Shaping a minibinder to a thioredoxin surface

An arginine projects from a helix in the middle of this site on thioredoxin from Aliicoccus persicus, offering a positive tip and a long hydrocarbon stem. Around it lie a helical face of mixed polar and nonpolar residues and a strand bearing phenylalanines. The binder is an 83-residue miniprotein. Every structure and effect described here comes from computation, not measurement.

Target sequence: MRNELSTTEVSSIIQSKSRVIIFGFAPICMTCEISHRMLKIVQETLKFKFYSIDLNYHQEWVQQEQLMSVPVLLLIEDGKIIDRIYAFRDVSYLFEKLENFTVDEQN

Starting binder: MPKLKKSESKEERRRKKRKWIRGPVAEFLKKLDPLDRERREVERKGGDSPESRKQVDKIFERMSKLAKKYGVPYQPYRDGFKQ

Predicted structure:
């Protein structure tokens, strides 16, 4: 059984750094699998950390933050979601979005 | 994945990464798509049976060889969204 993150752990992650990246998924989700594959490749190229959260266990947060579907990539800055990416499109698009968000981590 | 030199500027390293993403990685993902469809069809028809698992393992081997051919750090897996 995979460990699911608690509400407290998710809150801690959101507050842990000035910039946080969260991949929101659900089990048995083909588009989540495809998107995660692209994300992992981009991660290896840009060397950033992200967290994977099964949104089925966070329905209150999902509603509060108006998370509309899975997969979603959440770009979080200073504890606030500043971008919600639902259409991962292709690896080039994803690289461009994350390159700008992670540039300071590469310094 | 491109080899990056310590003497290269940050812009040069980013340019190499971008070129690799737009070329080999993009091409790898195009060629991976039919293998992934084949895997999903095997799983749809056979579920988690021993025969289905054996067929999927062979498809995973083909995916891994393709990744090595293109120099892409990809490993097929059955479950989980590892971070």
């Amino acid at each position: 059984m995979r460990n699911e993150l608690s509400t407290t752990e998710v809150s801690s992650i959101i507050q842990s750094k000035s910039r946080v990246i969260i991949f929101g998924f659900a089990p048995i989700c083909m588009t989540c699998e495809i998107s995660h594959r692209m994300l992992k490749i981009v991660q290896e190229t840009l060397k950033f950390k992200f967290y994977s959260i099964d949104l089925n266990y966070h329905q209150e947060w999902v509603q509060q933050e108006q998370l509309m579907s899975v997969p979603v990539l959440l770009l979080i800055e200073d504890g606030k979601i500043i971008d919600r990416i639902y259409a991962f499109r292709d690896v080039s698009y994803l690289f461009e979005k994350l390159e700008n968000f992670t540039v300071d981590e590469q310094n | 994945m491109p080899k990056l030199k310590k003497s290269e500027s940050k812009e040069e390293r980013r340019r190499k990464k971008r070129k690799w993403i737009r070329g080999p990685v993009a091409e790898f993902l195009k060629k991976l798509d039919p293998l992934d469809r084949e895997r999903r069809e095997v799983e749809r028809k056979g579920g988690d049976s021993p025969e289905s698992r054996k067929q999927v393992d062979k498809i995973f081997e083909r995916m891994s060889k393709l990744a090595k051919k293109y120099g892409v750090p990809y490993q097929p897996y059955r479950d989980g969204f590892k971070q």

That arginine is the target's R37. The binder lays its first helix across the site and reaches the target's strands with its C-terminal loop. Each mutant is made from, and compared with, the best design so far, called the parent. All mutations are in the binder.

Mutant 1. With G80→E introduced, predicted affinity holds steady. The loop glycine has no consistent contact with the target. Glutamate forms a salt bridge with the target's R37 but also sits near its negatively charged E33, so attraction and repulsion may cancel. The parent is unchanged.

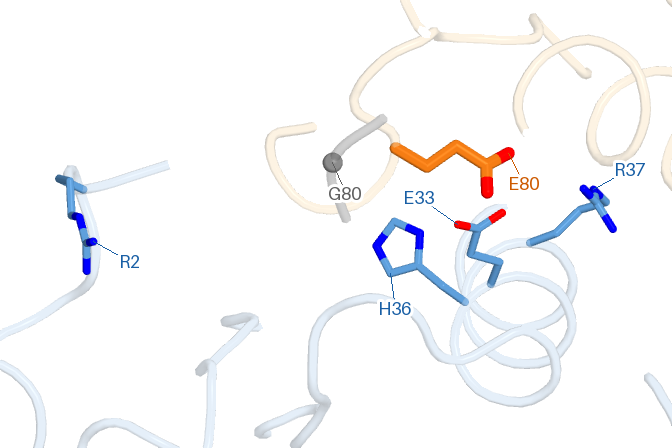
G80→E near the target's E33, H36 and R37, with the old side chain gray, the new one orange and target residues blue. Here and below, any dashes link polar atoms that lie close in one sampled model; only those that persist from model to model count as bonds in the text.

Mutant 2. My read on F81→L is a probable loss in predicted affinity. In the terminal loop, F81 nestles against the target's F23, F25, C32, E33 and H36. Leucine reaches the same residues, and binder I21 picks up the target's T45, so the list of partners does not explain the loss. A flat ring may simply fit this aromatic pocket better. F81 stays.

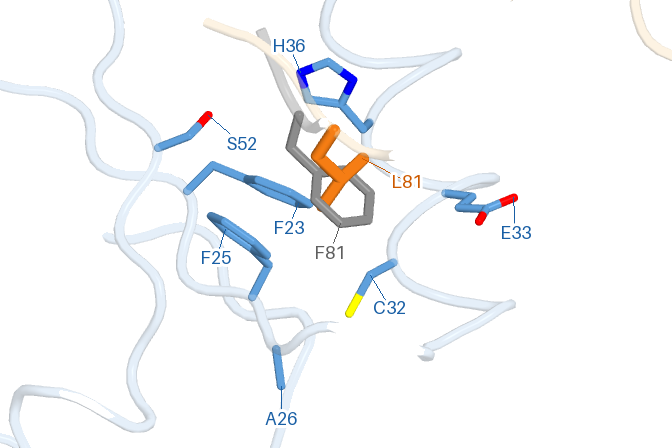
F81→L among the target's F23, F25, C32, E33 and H36.

Mutant 3. R40→H registers as a predicted affinity gain. On the first helix, R40 rests against the target's M30 but brings positive charge close to the target's R37. Histidine keeps the M30 contact and hydrogen-bonds to the target's E33. Being mostly neutral, it plausibly relieves the repulsion. Elsewhere, binder K17 gains a hydrogen bond to Q106 and binder W20 meets I41. This becomes the parent.

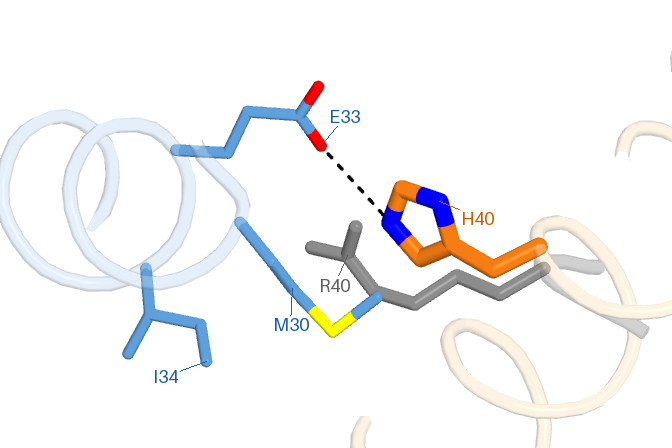
R40→H beside the target's M30, E33 and I34.

Mutant 4. L29→P likely makes a much looser binder than the parent. L29 lies against the target's R37 and V91, whereas the proline mutant cannot be placed on the target with confidence. Proline lacks a backbone NH and tends to kink helices, so it may disturb the main binding helix as well as remove leucine's packing. It is dropped.

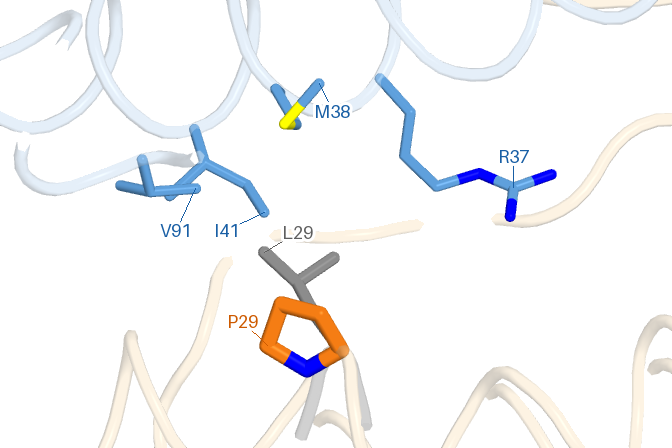
L29→P facing the target's R37, M38, I41 and V91, with the mutant overlaid on the parent's pose.

Mutant 5. With L32→A in place, the target is predicted to be engaged far worse than by the parent. L32, about a helical turn beyond L29, also leans on the target's R37. With alanine, no reliable complex emerges. Alanine suits helices, so the likelier cause is lost nonpolar bulk against the arginine's stem. L32 is retained.

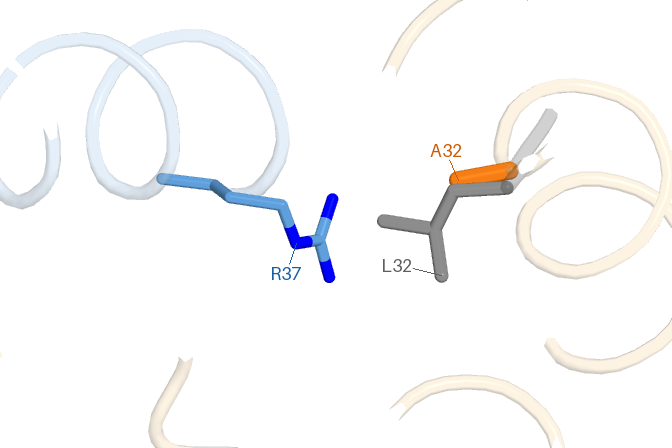
L32→A next to the target's R37.

Mutant 6. With F81→Q introduced, predicted affinity falls. Glutamine makes no lasting contact with the target, giving up the pocket around F23 and F25, and binder K17 loses its hydrogen bond to Q106. A polar amide is probably a poor match for those rings. Since leucine also falls short, nonpolar character alone does not seem to be enough. The parent keeps F81.

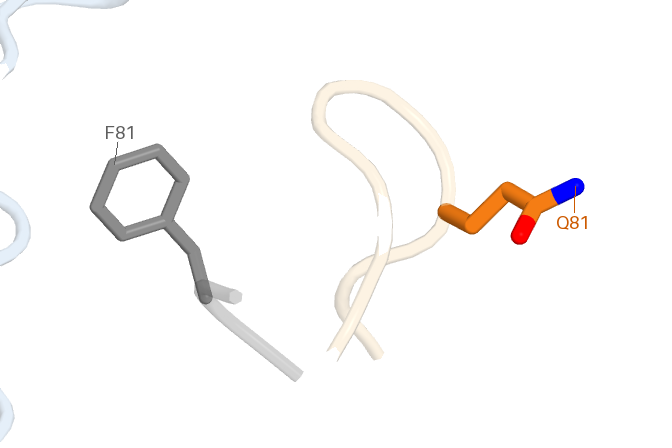
F81→Q with the old binder overlaid on the new pose, where no target residue is near enough to draw.

Mutant 7. I read K17→T as a probable gain in modelled affinity. Threonine keeps this helix position's packing against the target's T45 and F95, while giving up lysine's hydrogen bond to Q106. Binder R14 now forms a salt bridge with E99, binder R18 contacts E96 and binder M1 reaches T45, though binder L29 leaves V91. The shorter side chain may let this end of the helix settle more snugly. The new parent carries T17 and H40.

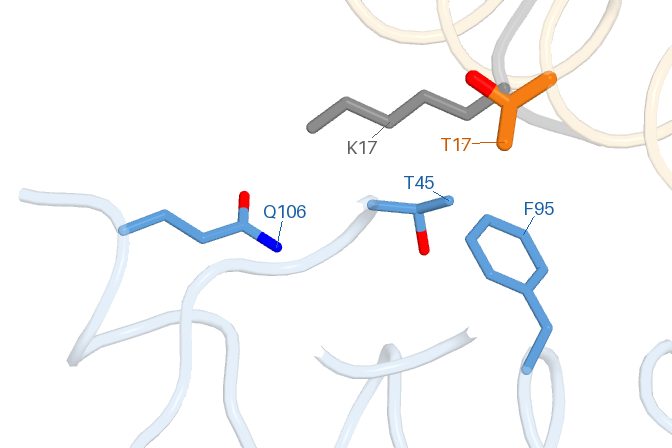
K17→T with the target's T45, F95 and Q106.

Mutant 8. T17→K with Q83→F registers as a large predicted affinity loss. Restoring lysine keeps the T45 and F95 packing and adds a hydrogen bond to the T45 backbone, but the contacts that M1, R14 and R18 gained with threonine disappear. At the binder's tip, F83 trades the target's Y51 for F23, F25 and H36, where it may compete with binder F81. The reversion probably costs something, but the share due to F83 is not isolated. Both are dropped.

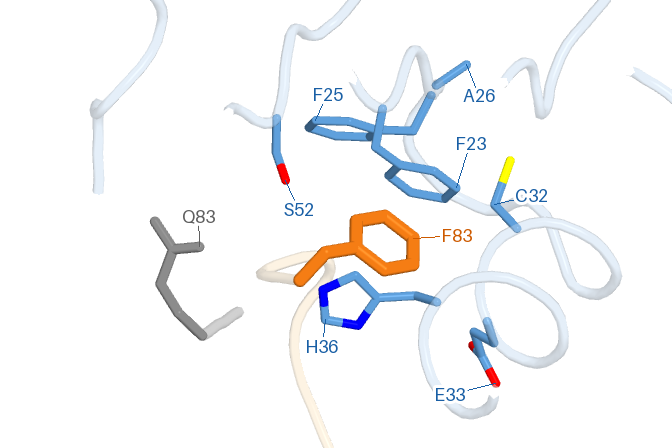
Q83→F near the target's F23, F25 and H36, with the old binder overlaid on the new pose.

Mutant 9. Y74→I is expected to bind much more loosely than the parent. The loop tyrosine lies against the target's R37, whereas isoleucine contacts I41 instead and the binder shifts on the target. Binder R18 loses its salt bridge to E96, and H40 its hydrogen bond to E33. An aromatic face pairs well with arginine, and that pairing may help hold the binder in register. Y74 stays.

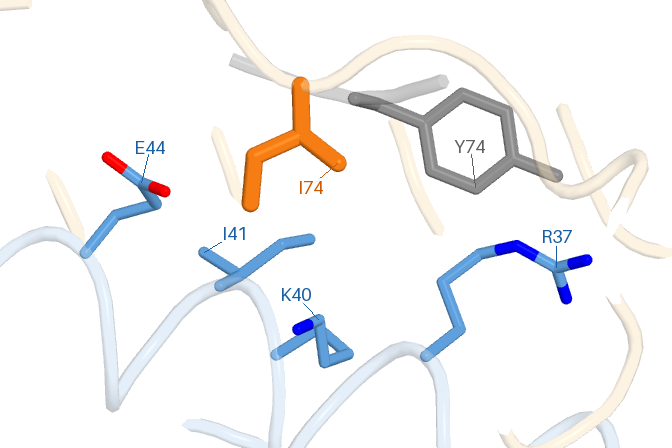
Y74→I beside the target's R37, K40, I41 and E44.

Mutant 10. With Q83→T in place, the modelled binder engages the target about as well as the parent does. Threonine keeps glutamine's contact with the target's Y51 and adds F50. The chain end seems to accept either modest polar side chain, and the extra contact brings no evident benefit. Q83 remains.

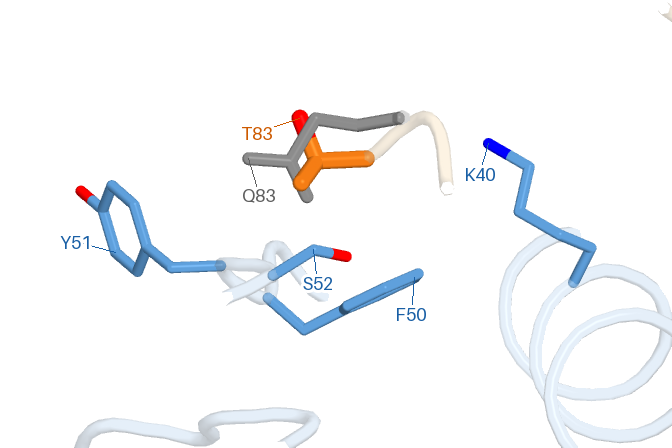
Q83→T near the target's F50, Y51 and S52.

Mutant 11. With I21→T introduced, predicted affinity falls sharply. From the first helix, I21 fits against the target's V91, S92 and F95, but the threonine mutant yields no dependable binding arrangement. Both side chains branch near the backbone, yet threonine is smaller and carries a hydroxyl, which probably suits this largely greasy patch poorly. I21 is kept.

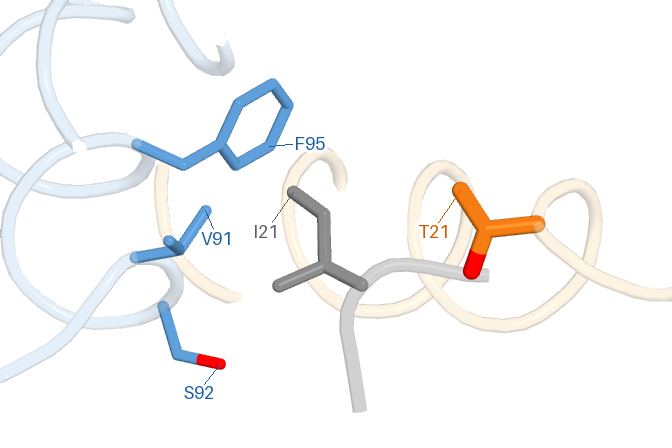
I21→T at the target's V91, S92 and F95, with the mutant overlaid on the parent's pose.

Mutant 12. My read on R22→Y with V25→W is a probable large loss in predicted affinity. In the parent, R22 only grazes the target's S92 and E96, while V25 sits against I41 and V91. The double mutant has no convincing placement. Tryptophan may be too bulky for valine's space, and tyrosine removes a charge near E96, but their effects cannot be separated. Neither is carried forward.

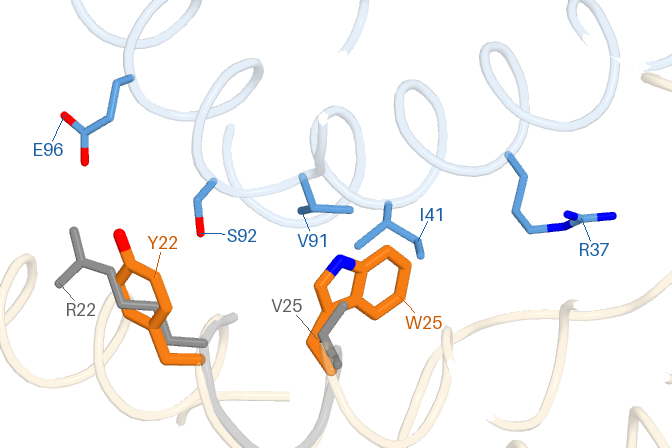
V25→W and R22→Y facing the target's I41, V91, S92 and E96, with the mutant overlaid on the parent's pose.

Mutant 13. R22→T registers as a large predicted affinity loss. Arginine skims the target's S92 and E96, and threonine skims only S92, a difference that hardly explains the result. Farther away, binder R18 loses its salt bridge to E96 and M1 leaves T45, while L29 and Y77 pick up V91 and H36. Positive charge at position 22 may help hold the helix near the acidic E96. The parent stands.

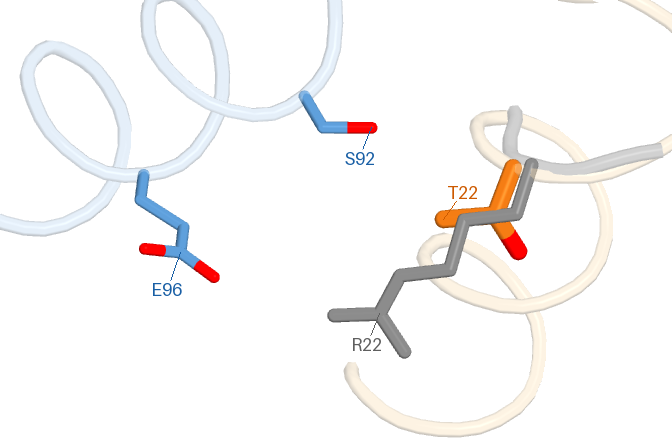
R22→T near the target's S92 and E96.

Mutant 14. R14→Y likely makes a far looser binder than the parent. Early in the first helix, R14 forms a salt bridge with the target's E99. Tyrosine still touches E99, hydrogen-bonds to it and adds packing against F95. Binder Q83 gains F50, while M1 loses T45. The new contacts apparently cannot replace a positive charge on this acidic stretch, so R14 stays.

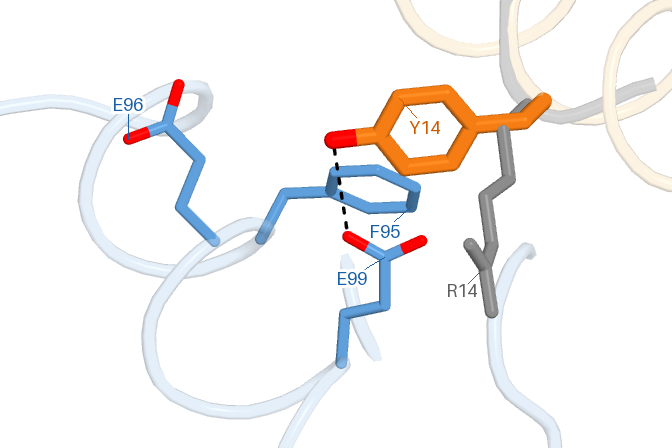
R14→Y with the target's F95, E96 and E99.

Mutant 15. With G80→Q in place, predicted engagement of the target matches the parent's. Glycine just brushes the target's H36, and the glutamine mutant hydrogen-bonds to it through the backbone. As with glutamate, a longer side chain is tolerated without evident reward, suggesting that this position contributes little. G80 remains.

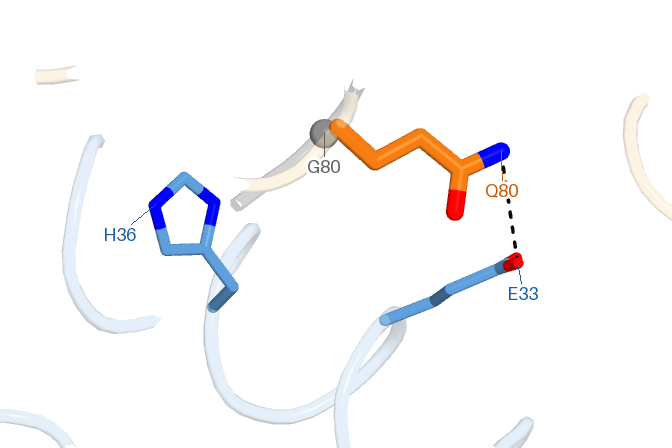
G80→Q near the target's E33 and H36.

Mutant 16. With R18→L and H40→F introduced, predicted affinity rises. L18 keeps the contact with the target's F95 but gives up arginine's salt bridges to E96 and E99. Binder R14 now pairs with both glutamates and also touches F95. F40 stays on the target's M30 without histidine's hydrogen bond to E33. Binder Y74 gains a hydrogen bond to the target's R37, and binder D36 no longer lies close to E33. Nonpolar side chains plausibly suit F95 and M30, though neither mutation can be credited alone. Both enter the new parent.

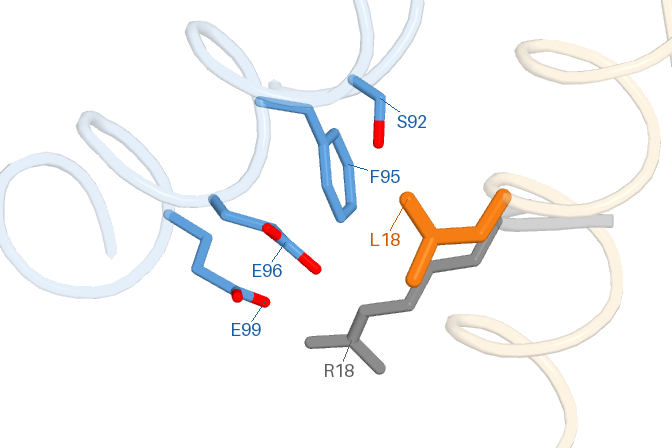
R18→L beside the target's S92, F95, E96 and E99.

Mutant 17. I read R37→I, at the binder's own position 37, as probably no real difference in predicted affinity. Arginine and isoleucine alike make only glancing contact with the target's M30, and binder Q83 loses its packing on Y51. Such a different side chain passing without consequence suggests that this helix position is peripheral. The parent is unchanged.

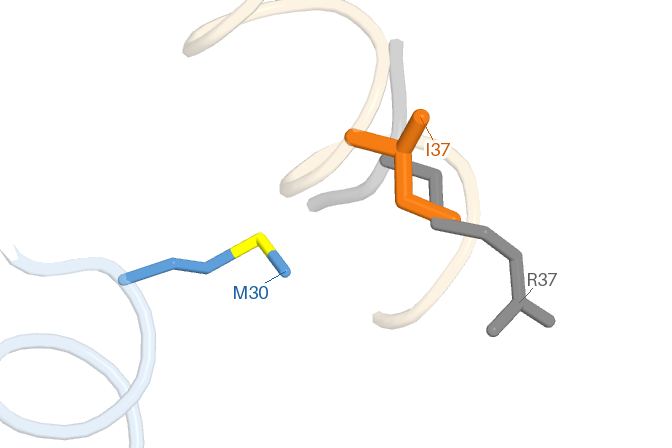
The binder's R37→I near the target's M30.

Mutant 18. R14→E with L29→Y registers as a large predicted affinity loss. In the parent, R14 pairs with the target's E96 and E99, and L29 rests on the target's R37. The mutant finds no credible position on the target. Glutamate would face like charges, and tyrosine may crowd leucine's space. Either could be responsible, and both are dropped.

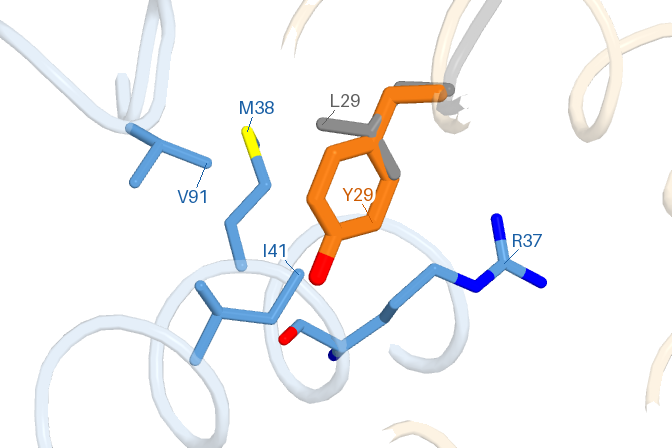
L29→Y facing the target's R37, M38, I41 and V91, with the mutant overlaid on the parent's pose.

Mutant 19. L18→N with Q83→Y is expected to bind far more loosely than the parent. The polar N18 scarcely reaches the target's F95, where leucine packed. Y83 gives up Y51 and the hydrogen bond to the S52 backbone, instead lying against N3, E4, L5 and S52 and bonding to the backbone of N3 and E4. Binder R22 also loses its hydrogen bond to S92 and salt bridge to E96. Weaker packing on F95 is a plausible cause, but the tyrosine may contribute. Neither is kept.

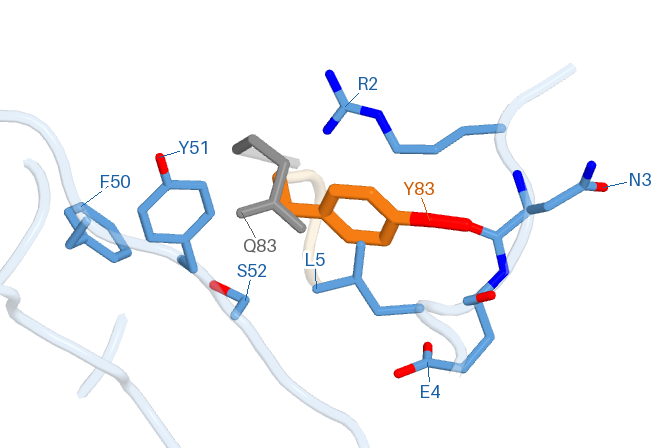
Q83→Y among the target's N3, E4, L5, Y51 and S52.

The best design overall is mutant 16, which differs from the start by K17→T, R18→L and R40→F. Its interface is modelled with confidence, and its predicted binding is far better than the starting binder's.

Final binder: MPKLKKSESKEERRRKTLKWIRGPVAEFLKKLDPLDRERFEVERKGGDSPESRKQVDKIFERMSKLAKKYGVPYQPYRDGFKQ

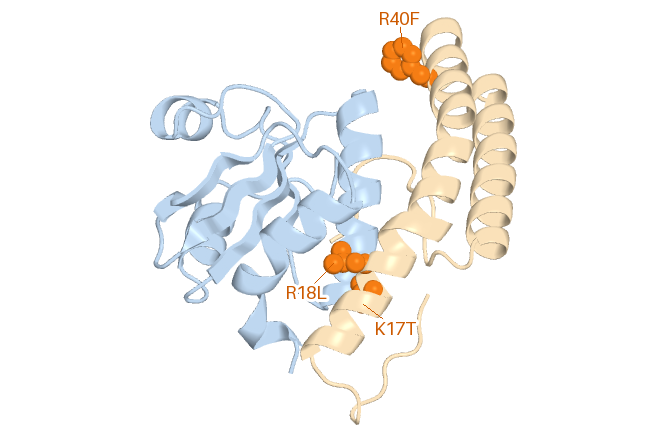
The final complex, with the target pale blue, the binder pale orange and side chains that differ from the start shown as orange spheres.

For this target, the predictions favor a helix with a well-fitted nonpolar face. Binder I21 and V25 cover the patch formed by the target's I41, V91 and F95, with the compact T17 and the nonpolar L18 alongside. The target's R37 is best met by leucines at binder positions 29 and 32 and tyrosine at 74, with binder D36 supplying an opposite charge. Against the target's M30, position 40 does better with histidine than arginine, and the best design has phenylalanine there. The pocket at the target's F23 and F25 prefers phenylalanine at binder position 81 to leucine or glutamine.

The predictions also favor arginines at binder positions 14 and 22, facing the target's E96 and E99. Binder positions 37 and 80 tolerate the changes tried, and 83 accepts threonine, though aromatics there appear only in double mutants that fare much worse. They disfavor proline in the binding helix, smaller or polar replacements for I21 and L32, loss of the rings at 74 and 81, and extra packing bought by giving up R14's charge.